Changing a nanobody against an EthD domain-containing protein

The target was an EthD domain-containing protein from the Terrabacteria group.

Target sequence: MTVRFVAVYETPADPAAFDRHYREVHVPLARRLPGLRRYTLGQGAAAVRGEPYHLVAELDWDSMAELRAAFESPEGRATAADAGRLAELAPVRSMVLTLTDPD

Starting nanobody, numbered sequentially along the chain: QVQLQESGGGLVQAGGSLRLSCAASGNTYSILTNGWYRQAPGKERELVASIFFIGFTDYADSVKGRFTISRDNAKNTVYLQMNSLKPEDTAVYYCAADVYNPGSGRTSSLGNFDYWGQGTQVTVSS

Co-folded model of the target and the binder:
Amino acid sequence: MTVRFVAVYETPADPAAFDRHYREVHVPLARRLPGLRRYTLGQGAAAVRGEPYHLVAELDWDSMAELRAAFESPEGRATAADAGRLAELAPVRSMVLTLTDPD
Amino acid sequence: QVQLQESGGGLVQAGGSLRLSCAASGNTYSILTNGWYRQAPGKERELVASIFFIGFTDYADSVKGRFTISRDNAKNTVYLQMNSLKPEDTAVYYCAADVYNPGSGRTSSLGNFDYWGQGTQVTVSS
């Protein structure tokens, strides 16, 4: 069952610095995560209701076990540490979801 | 640097409950795993419970179903709720944290924690 890691970034104090770091440092690290099936970025999200967000990152694995293994790997540890640096540049919320179809 | 401070230990009768707290300060964004370890006299330190930064938990078989680890991100505090306590649970309990060290390249197991609290005594009387 597909599992999804989601990071939602609020507006950074310096959007250009955030975007540069994300593109040049974070993306190359995250692309190396083991077992990663999909990595997409929603940037410039227009708010339909509620507050706008600067960037939404979504990363998919085939199972919770594979997601956990990815984050415990050297690549995962490096990516998580850089996520800590990103958190200094912009407020972030993150979560792990198990994807299901509605019935 | 990360600093860890335990609290909540004490004396309790068998069957009772205690909640341990571990307050973290310093560079808490770098913490990947928080753990609770215990060491009884004459025994090796053993992992009791751990919580990974994305919410996964693990427990020693001896405490599964009785102990619960949790994290309050707003307070940078990790808890160990200990229910149905047994005399065998008597030990010094240590809070620990594993952080990423970019220079090491380390792929540590859950037993390779970088920072440790000073410990809090839990004594379970029969």

Every structure and binding outcome here was predicted by computer, and none was measured.

The first variant changed the binder's serine 108 to proline, and it seemed from the prediction to bind less strongly than the starting design, which stayed the template. Ser108, in CDR3, had hydrogen-bonded to the target's Arg77. Proline has no hydroxyl and constrains the backbone, either of which might explain why no reliable complex emerged.

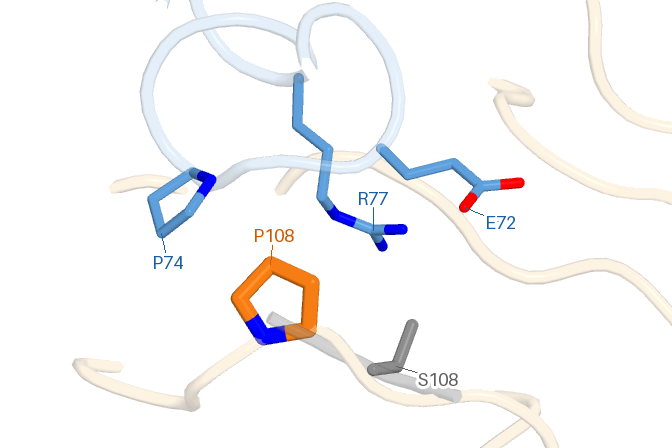
Serine 108 to proline near the target's Glu72, Pro74 and Arg77, with the old side chain gray, the new one orange and target residues blue. The close-ups each come from a single predicted structure, whose polar contacts are dashed; the text follows the consensus of the predictions, so the two can differ.

With valine 99 to phenylalanine, also in CDR3, recognition was expected to continue about unaltered, so the template was kept. Val99 had hydrogen-bonded to the target's Arg77 through its backbone. Phe99 found no lasting contact, and the binder's Tyr100 came away from the target's Ala81, so those contacts were apparently dispensable.

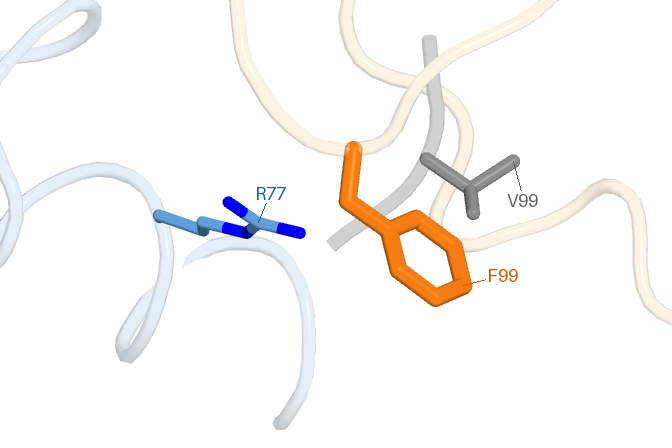
Valine 99 to phenylalanine, with the target's Arg77.

Tyrosine 100 to histidine gave a likely looser binder in the model and was set aside. This CDR3 tyrosine had lain against the target's Arg77, Ala78 and Ala81, whereas the variant could not be placed with confidence. A smaller, more polar ring probably covered that stretch of helix less well.

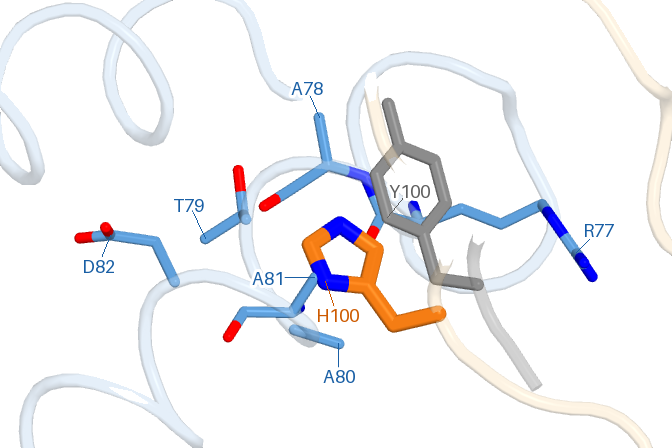
Tyrosine 100 to histidine, overlaid on the template's pose beside the target's Arg77 through Asp82.

Given arginine 106 to proline, predicted binding stayed about level, and the template stood. Arg106 in CDR3 had only grazed the target's Arg77, and the proline only grazed the target's Pro74. Removing a positive charge near an arginine might have been expected to help, but this contact was perhaps too marginal to matter.

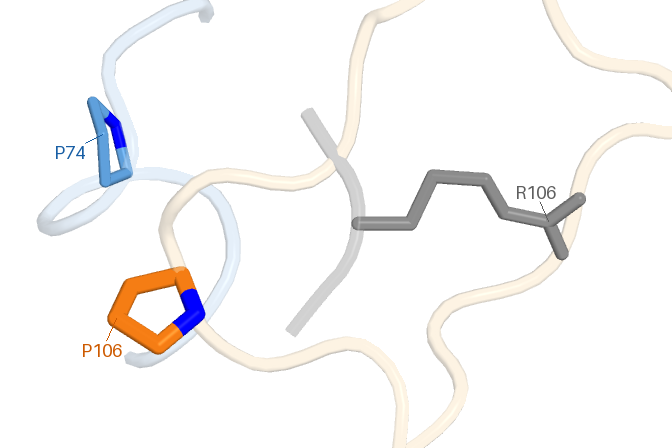
Arginine 106 to proline, overlaid in the variant's pose, with the target's Pro74.

The variant combining tyrosine 29 to phenylalanine with phenylalanine 56 to valine appeared to bind less strongly in the prediction and was dropped. Tyr29 in CDR1 had rested on the target's Gly84 and Ala87, and Phe56 in CDR2 on its Met64, Leu67 and Arg68. No dependable binding mode remained. The missing hydroxyl, the missing ring or both could have been responsible.

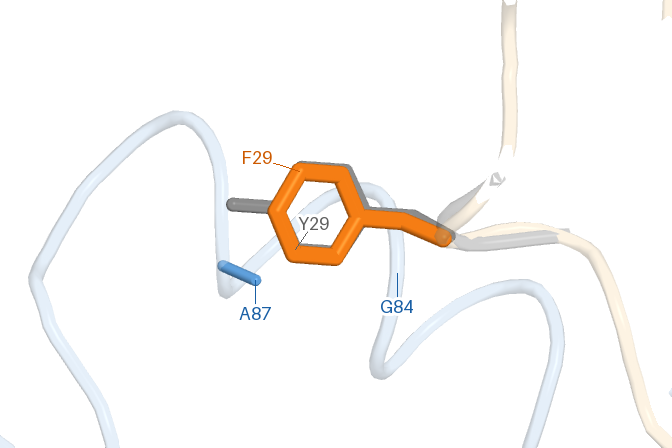
Tyrosine 29 to phenylalanine, overlaid on the template's pose near the target's Gly84 and Ala87.

When isoleucine 54 to tryptophan was paired with valine 99 to glutamate, modelled recognition deteriorated, and neither was kept. Ile54 in CDR2 had met the target's Phe5 and Phe71, while Val99 had made its backbone bond to the target's Arg77. The variant's placement was uncertain. Tryptophan may have been too bulky, though the new charge could also have interfered.

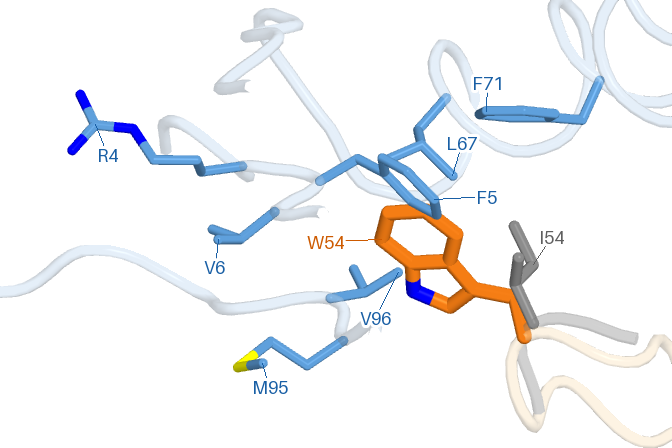
Isoleucine 54 to tryptophan, overlaid on the template's pose near the target's Phe5, Leu67, Phe71 and Val96.

Leucine 32 to arginine with phenylalanine 53 to arginine was predicted to be looser than the template and was discarded. Leu32 in CDR1 had leaned on the target's Arg77, and Phe53 in CDR2 on its Phe71 and Ala80. The model gave no trustworthy complex, plausibly because positive charges suited neither a nonpolar patch nor the neighborhood of another arginine.

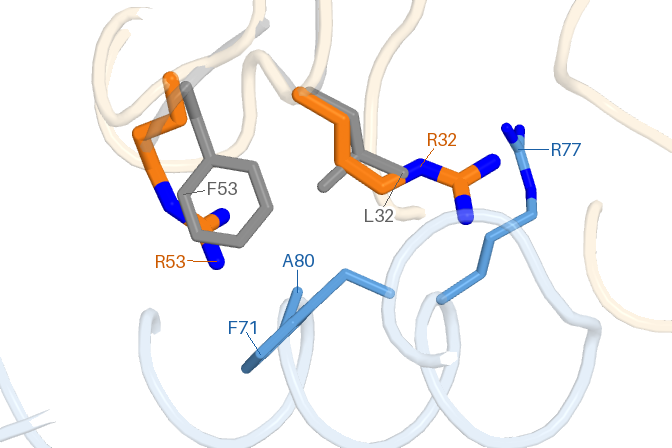
Leucine 32 and phenylalanine 53 to arginine, overlaid on the template's pose by the target's Phe71, Arg77 and Ala80.

Given phenylalanine 53 to tyrosine and serine 104 to aspartate, computed binding rose sharply, and this variant became the template. Tyr53 kept the old ring's contacts with the target's Phe71 and Ala80. Ser104 in CDR3 had lacked a stable partner, but Asp104 formed a salt bridge with the target's Arg77. The binder's Ser108 also settled against the target's Glu72 with a hydrogen bond between their backbones, while Ile54 left the target's Phe5. The salt bridge looked the likelier source of the gain, although the changes were not separated.

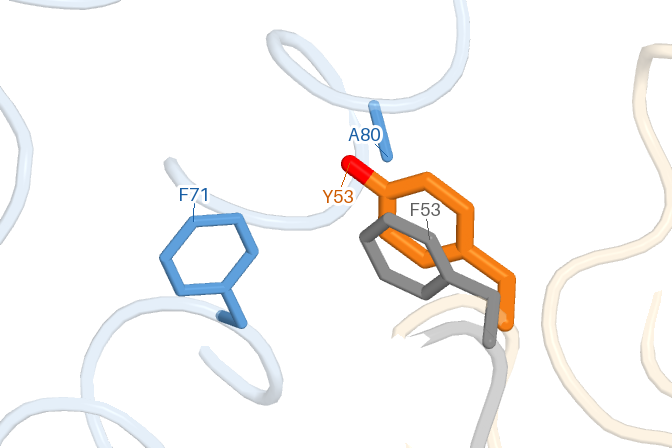
Phenylalanine 53 to tyrosine, with the target's Phe71 and Ala80.

The variant with aspartate 104 to serine and threonine 107 to asparagine seemed, as modelled, to bind far less strongly, so the template held. The bridge to the target's Arg77 disappeared, as did the light contacts of Thr107, in CDR3, with the target's Glu72, Pro74 and Arg77. The binder's Ser108 lost hold of Glu72 too. This fitted an important role for Asp104, but Asn107 may have shared the blame.

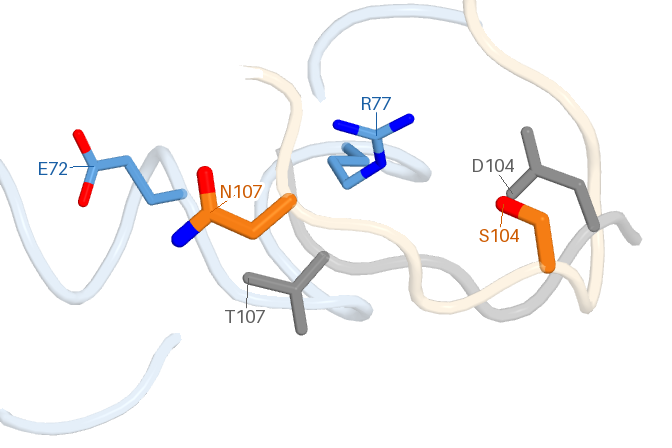
Aspartate 104 to serine and threonine 107 to asparagine, overlaid in the variant's pose, with the target's Glu72 and Arg77.

With leucine 32 to tyrosine, recognition was predicted to deteriorate badly, and the leucine stayed. It had fitted against the target's Arg77, whereas the tyrosine variant had no convincing placement. A long, rigid ring probably crowded the arginine that several binder residues relied on.

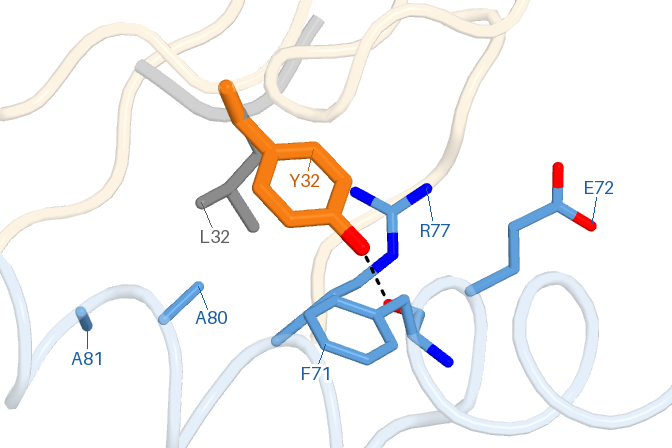
Leucine 32 to tyrosine, with the target's Phe71, Glu72, Arg77, Ala80 and Ala81.

Isoleucine 54 to phenylalanine came out likely on par with the template in the calculation and was not adopted. Ile54 had been touching the target's Phe71, and the ring additionally reached its Phe5, Leu67 and Val96. This hydrophobic patch evidently had room for phenylalanine, but the contacts did not explain why filling it brought no gain.

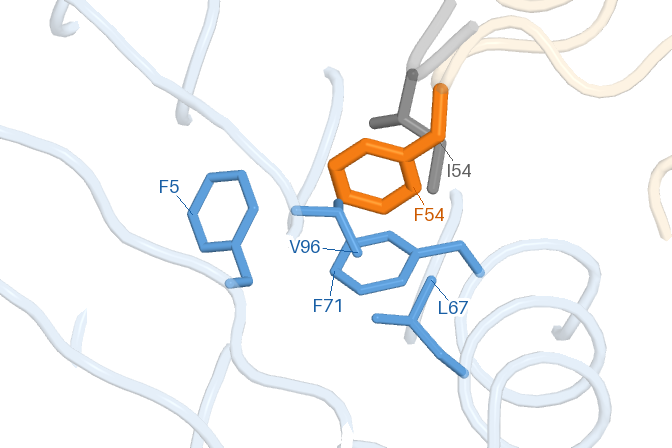
Isoleucine 54 to phenylalanine, with the target's Phe5, Leu67, Phe71 and Val96.

Given phenylalanine 56 to isoleucine and aspartate 98 to isoleucine, predicted binding dropped steeply, and both were rejected. Phe56 had covered the target's Met64, Leu67 and Arg68, and Asp98 in CDR3 had formed a salt bridge with its Arg77. The variant could not be positioned reliably. Losing a broad ring and a complementary charge together was probably too much.

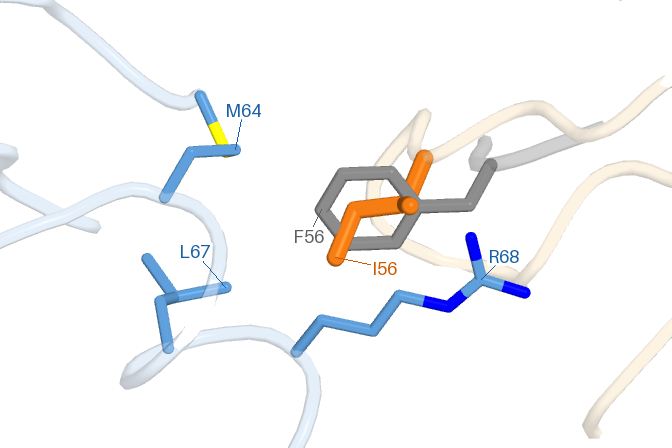
Phenylalanine 56 to isoleucine, with the target's Met64, Leu67 and Arg68.

The threonine 107 to phenylalanine variant appeared in the model to bind far less strongly and was left behind. Thr107 had merely brushed the target's Glu72, Pro74 and Arg77, yet no credible complex formed with phenylalanine. Those light contacts may have marked a narrow gap with no space for a ring.

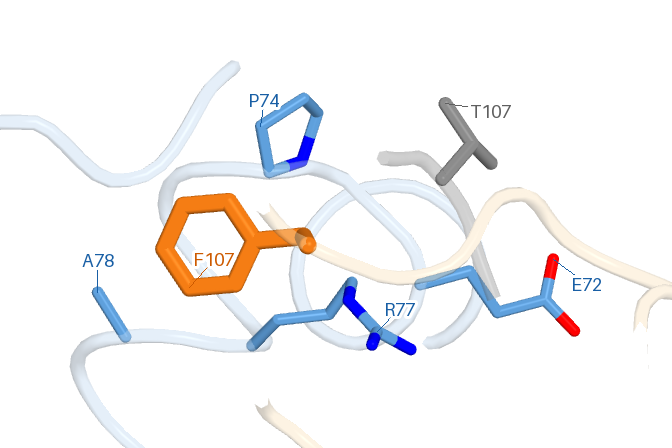
Threonine 107 to phenylalanine, overlaid on the template's pose by the target's Glu72, Pro74, Arg77 and Ala78.

When serine 30 to leucine and asparagine 101 to threonine were made together, expected recognition improved, and both entered the template. Neither original residue had held a consistent contact. Leu30 in CDR1 just reached the target's Ala81, while Thr101 in CDR3 still had no regular partner. So small a difference hardly explained the gain, and an effect on loop shape was only a possibility.

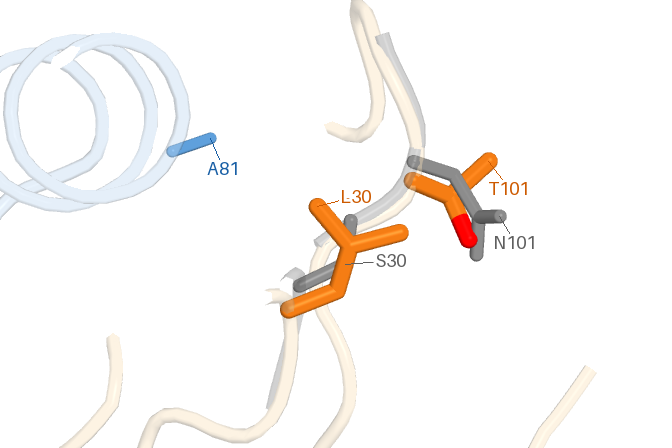
Serine 30 to leucine and asparagine 101 to threonine, with the target's Ala81.

Phenylalanine 56 to isoleucine, this time alone, gave a likely looser binder by prediction, so Phe56 remained. Isoleucine still met the target's Arg68 but lost its Met64 and Leu67. Being hydrophobic was apparently not enough without the ring's reach, which also fitted both earlier variants with a branched side chain here.

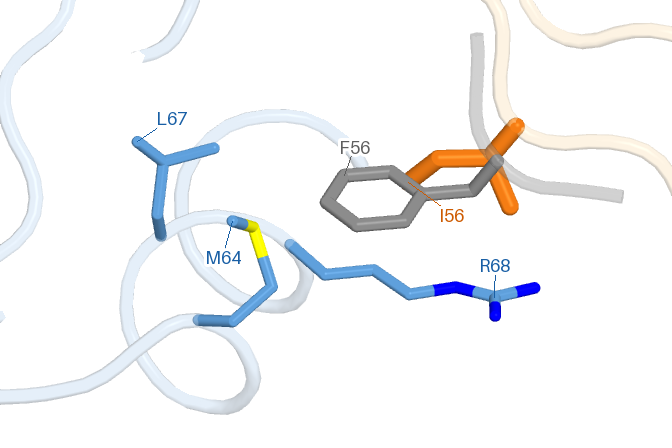
Phenylalanine 56 to isoleucine as a single change, with the target's Met64, Leu67 and Arg68.

Given leucine 30 to isoleucine and serine 108 to tyrosine, modelled binding fell, and the template was retained. Ile30 lost the faint contact with the target's Ala81. Tyr108 preserved the packing and backbone bond with the target's Glu72, but not the hydrogen bond to its Arg77. The binder's Arg106 also left Arg77, while Val99 gained a backbone bond to it. As with proline, losing the serine's bond may have hurt, though Ile30 could have contributed.

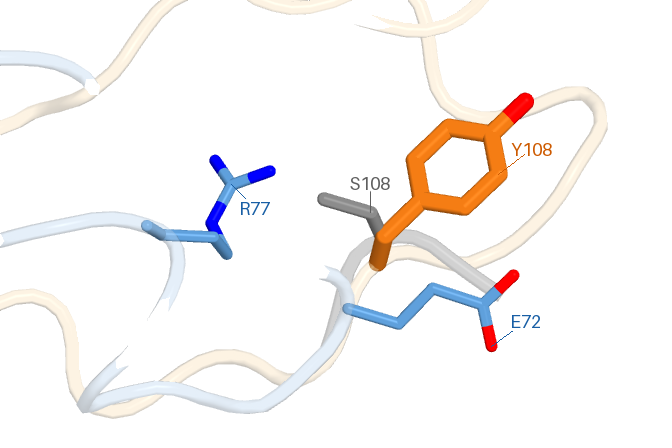
Serine 108 to tyrosine, with the target's Glu72 and Arg77.

The tyrosine 53 to valine variant seemed from the prediction to bind more strongly, and it became the template. Tyr53 had pressed against the target's Phe71 and Ala80, whereas valine only skimmed Ala80. However, the binder's Tyr29 gained contact with the target's Arg85, and Leu32 with its Ala80. The smaller side chain may have let CDR1 settle closer to the helix.

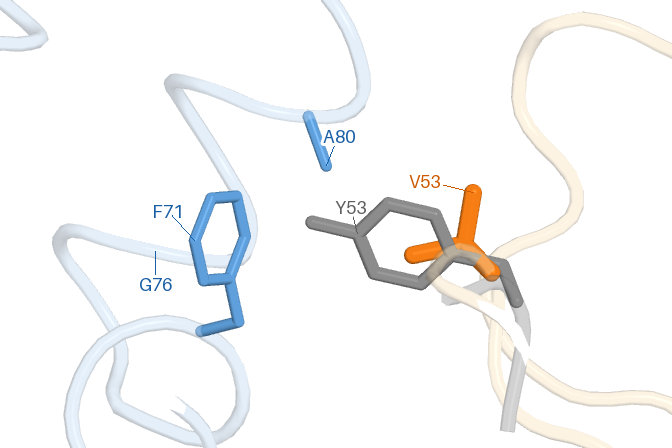
Tyrosine 53 to valine, with the target's Phe71, Gly76 and Ala80.

That variant, carrying Leu30, Val53, Thr101 and Asp104, was the best overall. It had a confidently modelled interface and was predicted to bind far better than the starting design.

Final sequence: QVQLQESGGGLVQAGGSLRLSCAASGNTYLILTNGWYRQAPGKERELVASIFVIGFTDYADSVKGRFTISRDNAKNTVYLQMNSLKPEDTAVYYCAADVYTPGDGRTSSLGNFDYWGQGTQVTVSS

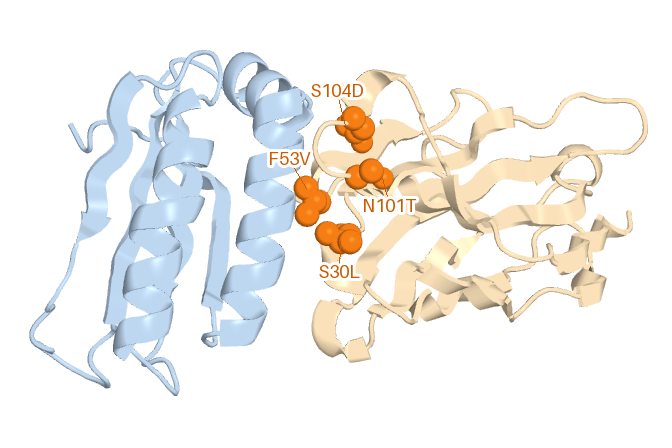
The final complex, with the target pale blue, the binder pale orange and side chains that differ from the start as orange spheres.

Overall, the predictions favored a binder built around the target's Arg77, with aspartates at binder positions 98 and 104 for salt bridges, a hydrogen bond from Ser108, and Leu32 and Tyr100 packed alongside. The binder's Ser108 also held the target's Glu72 backbone to backbone. In CDR2, they favored an aromatic ring at 56 across the target's Met64, Leu67 and Arg68, either isoleucine or phenylalanine at 54 against its Phe71, and a small valine over tyrosine at 53. The final interface also used the binder's Phe52 on the target's Phe71 and Glu72, Asp58 bridged to Arg68, and Tyr29 along Gly84, Arg85 and Glu88, though none of these was tested alone.

The predictions argued against large rings at binder positions 32 and 107, histidine at 100, proline at 108, isoleucine at 56 and, less certainly, arginines at 32 and 53. Extra contact was not reliably rewarded, and side chains that left their neighbors room around Arg77 and its helix appeared to suit this target best.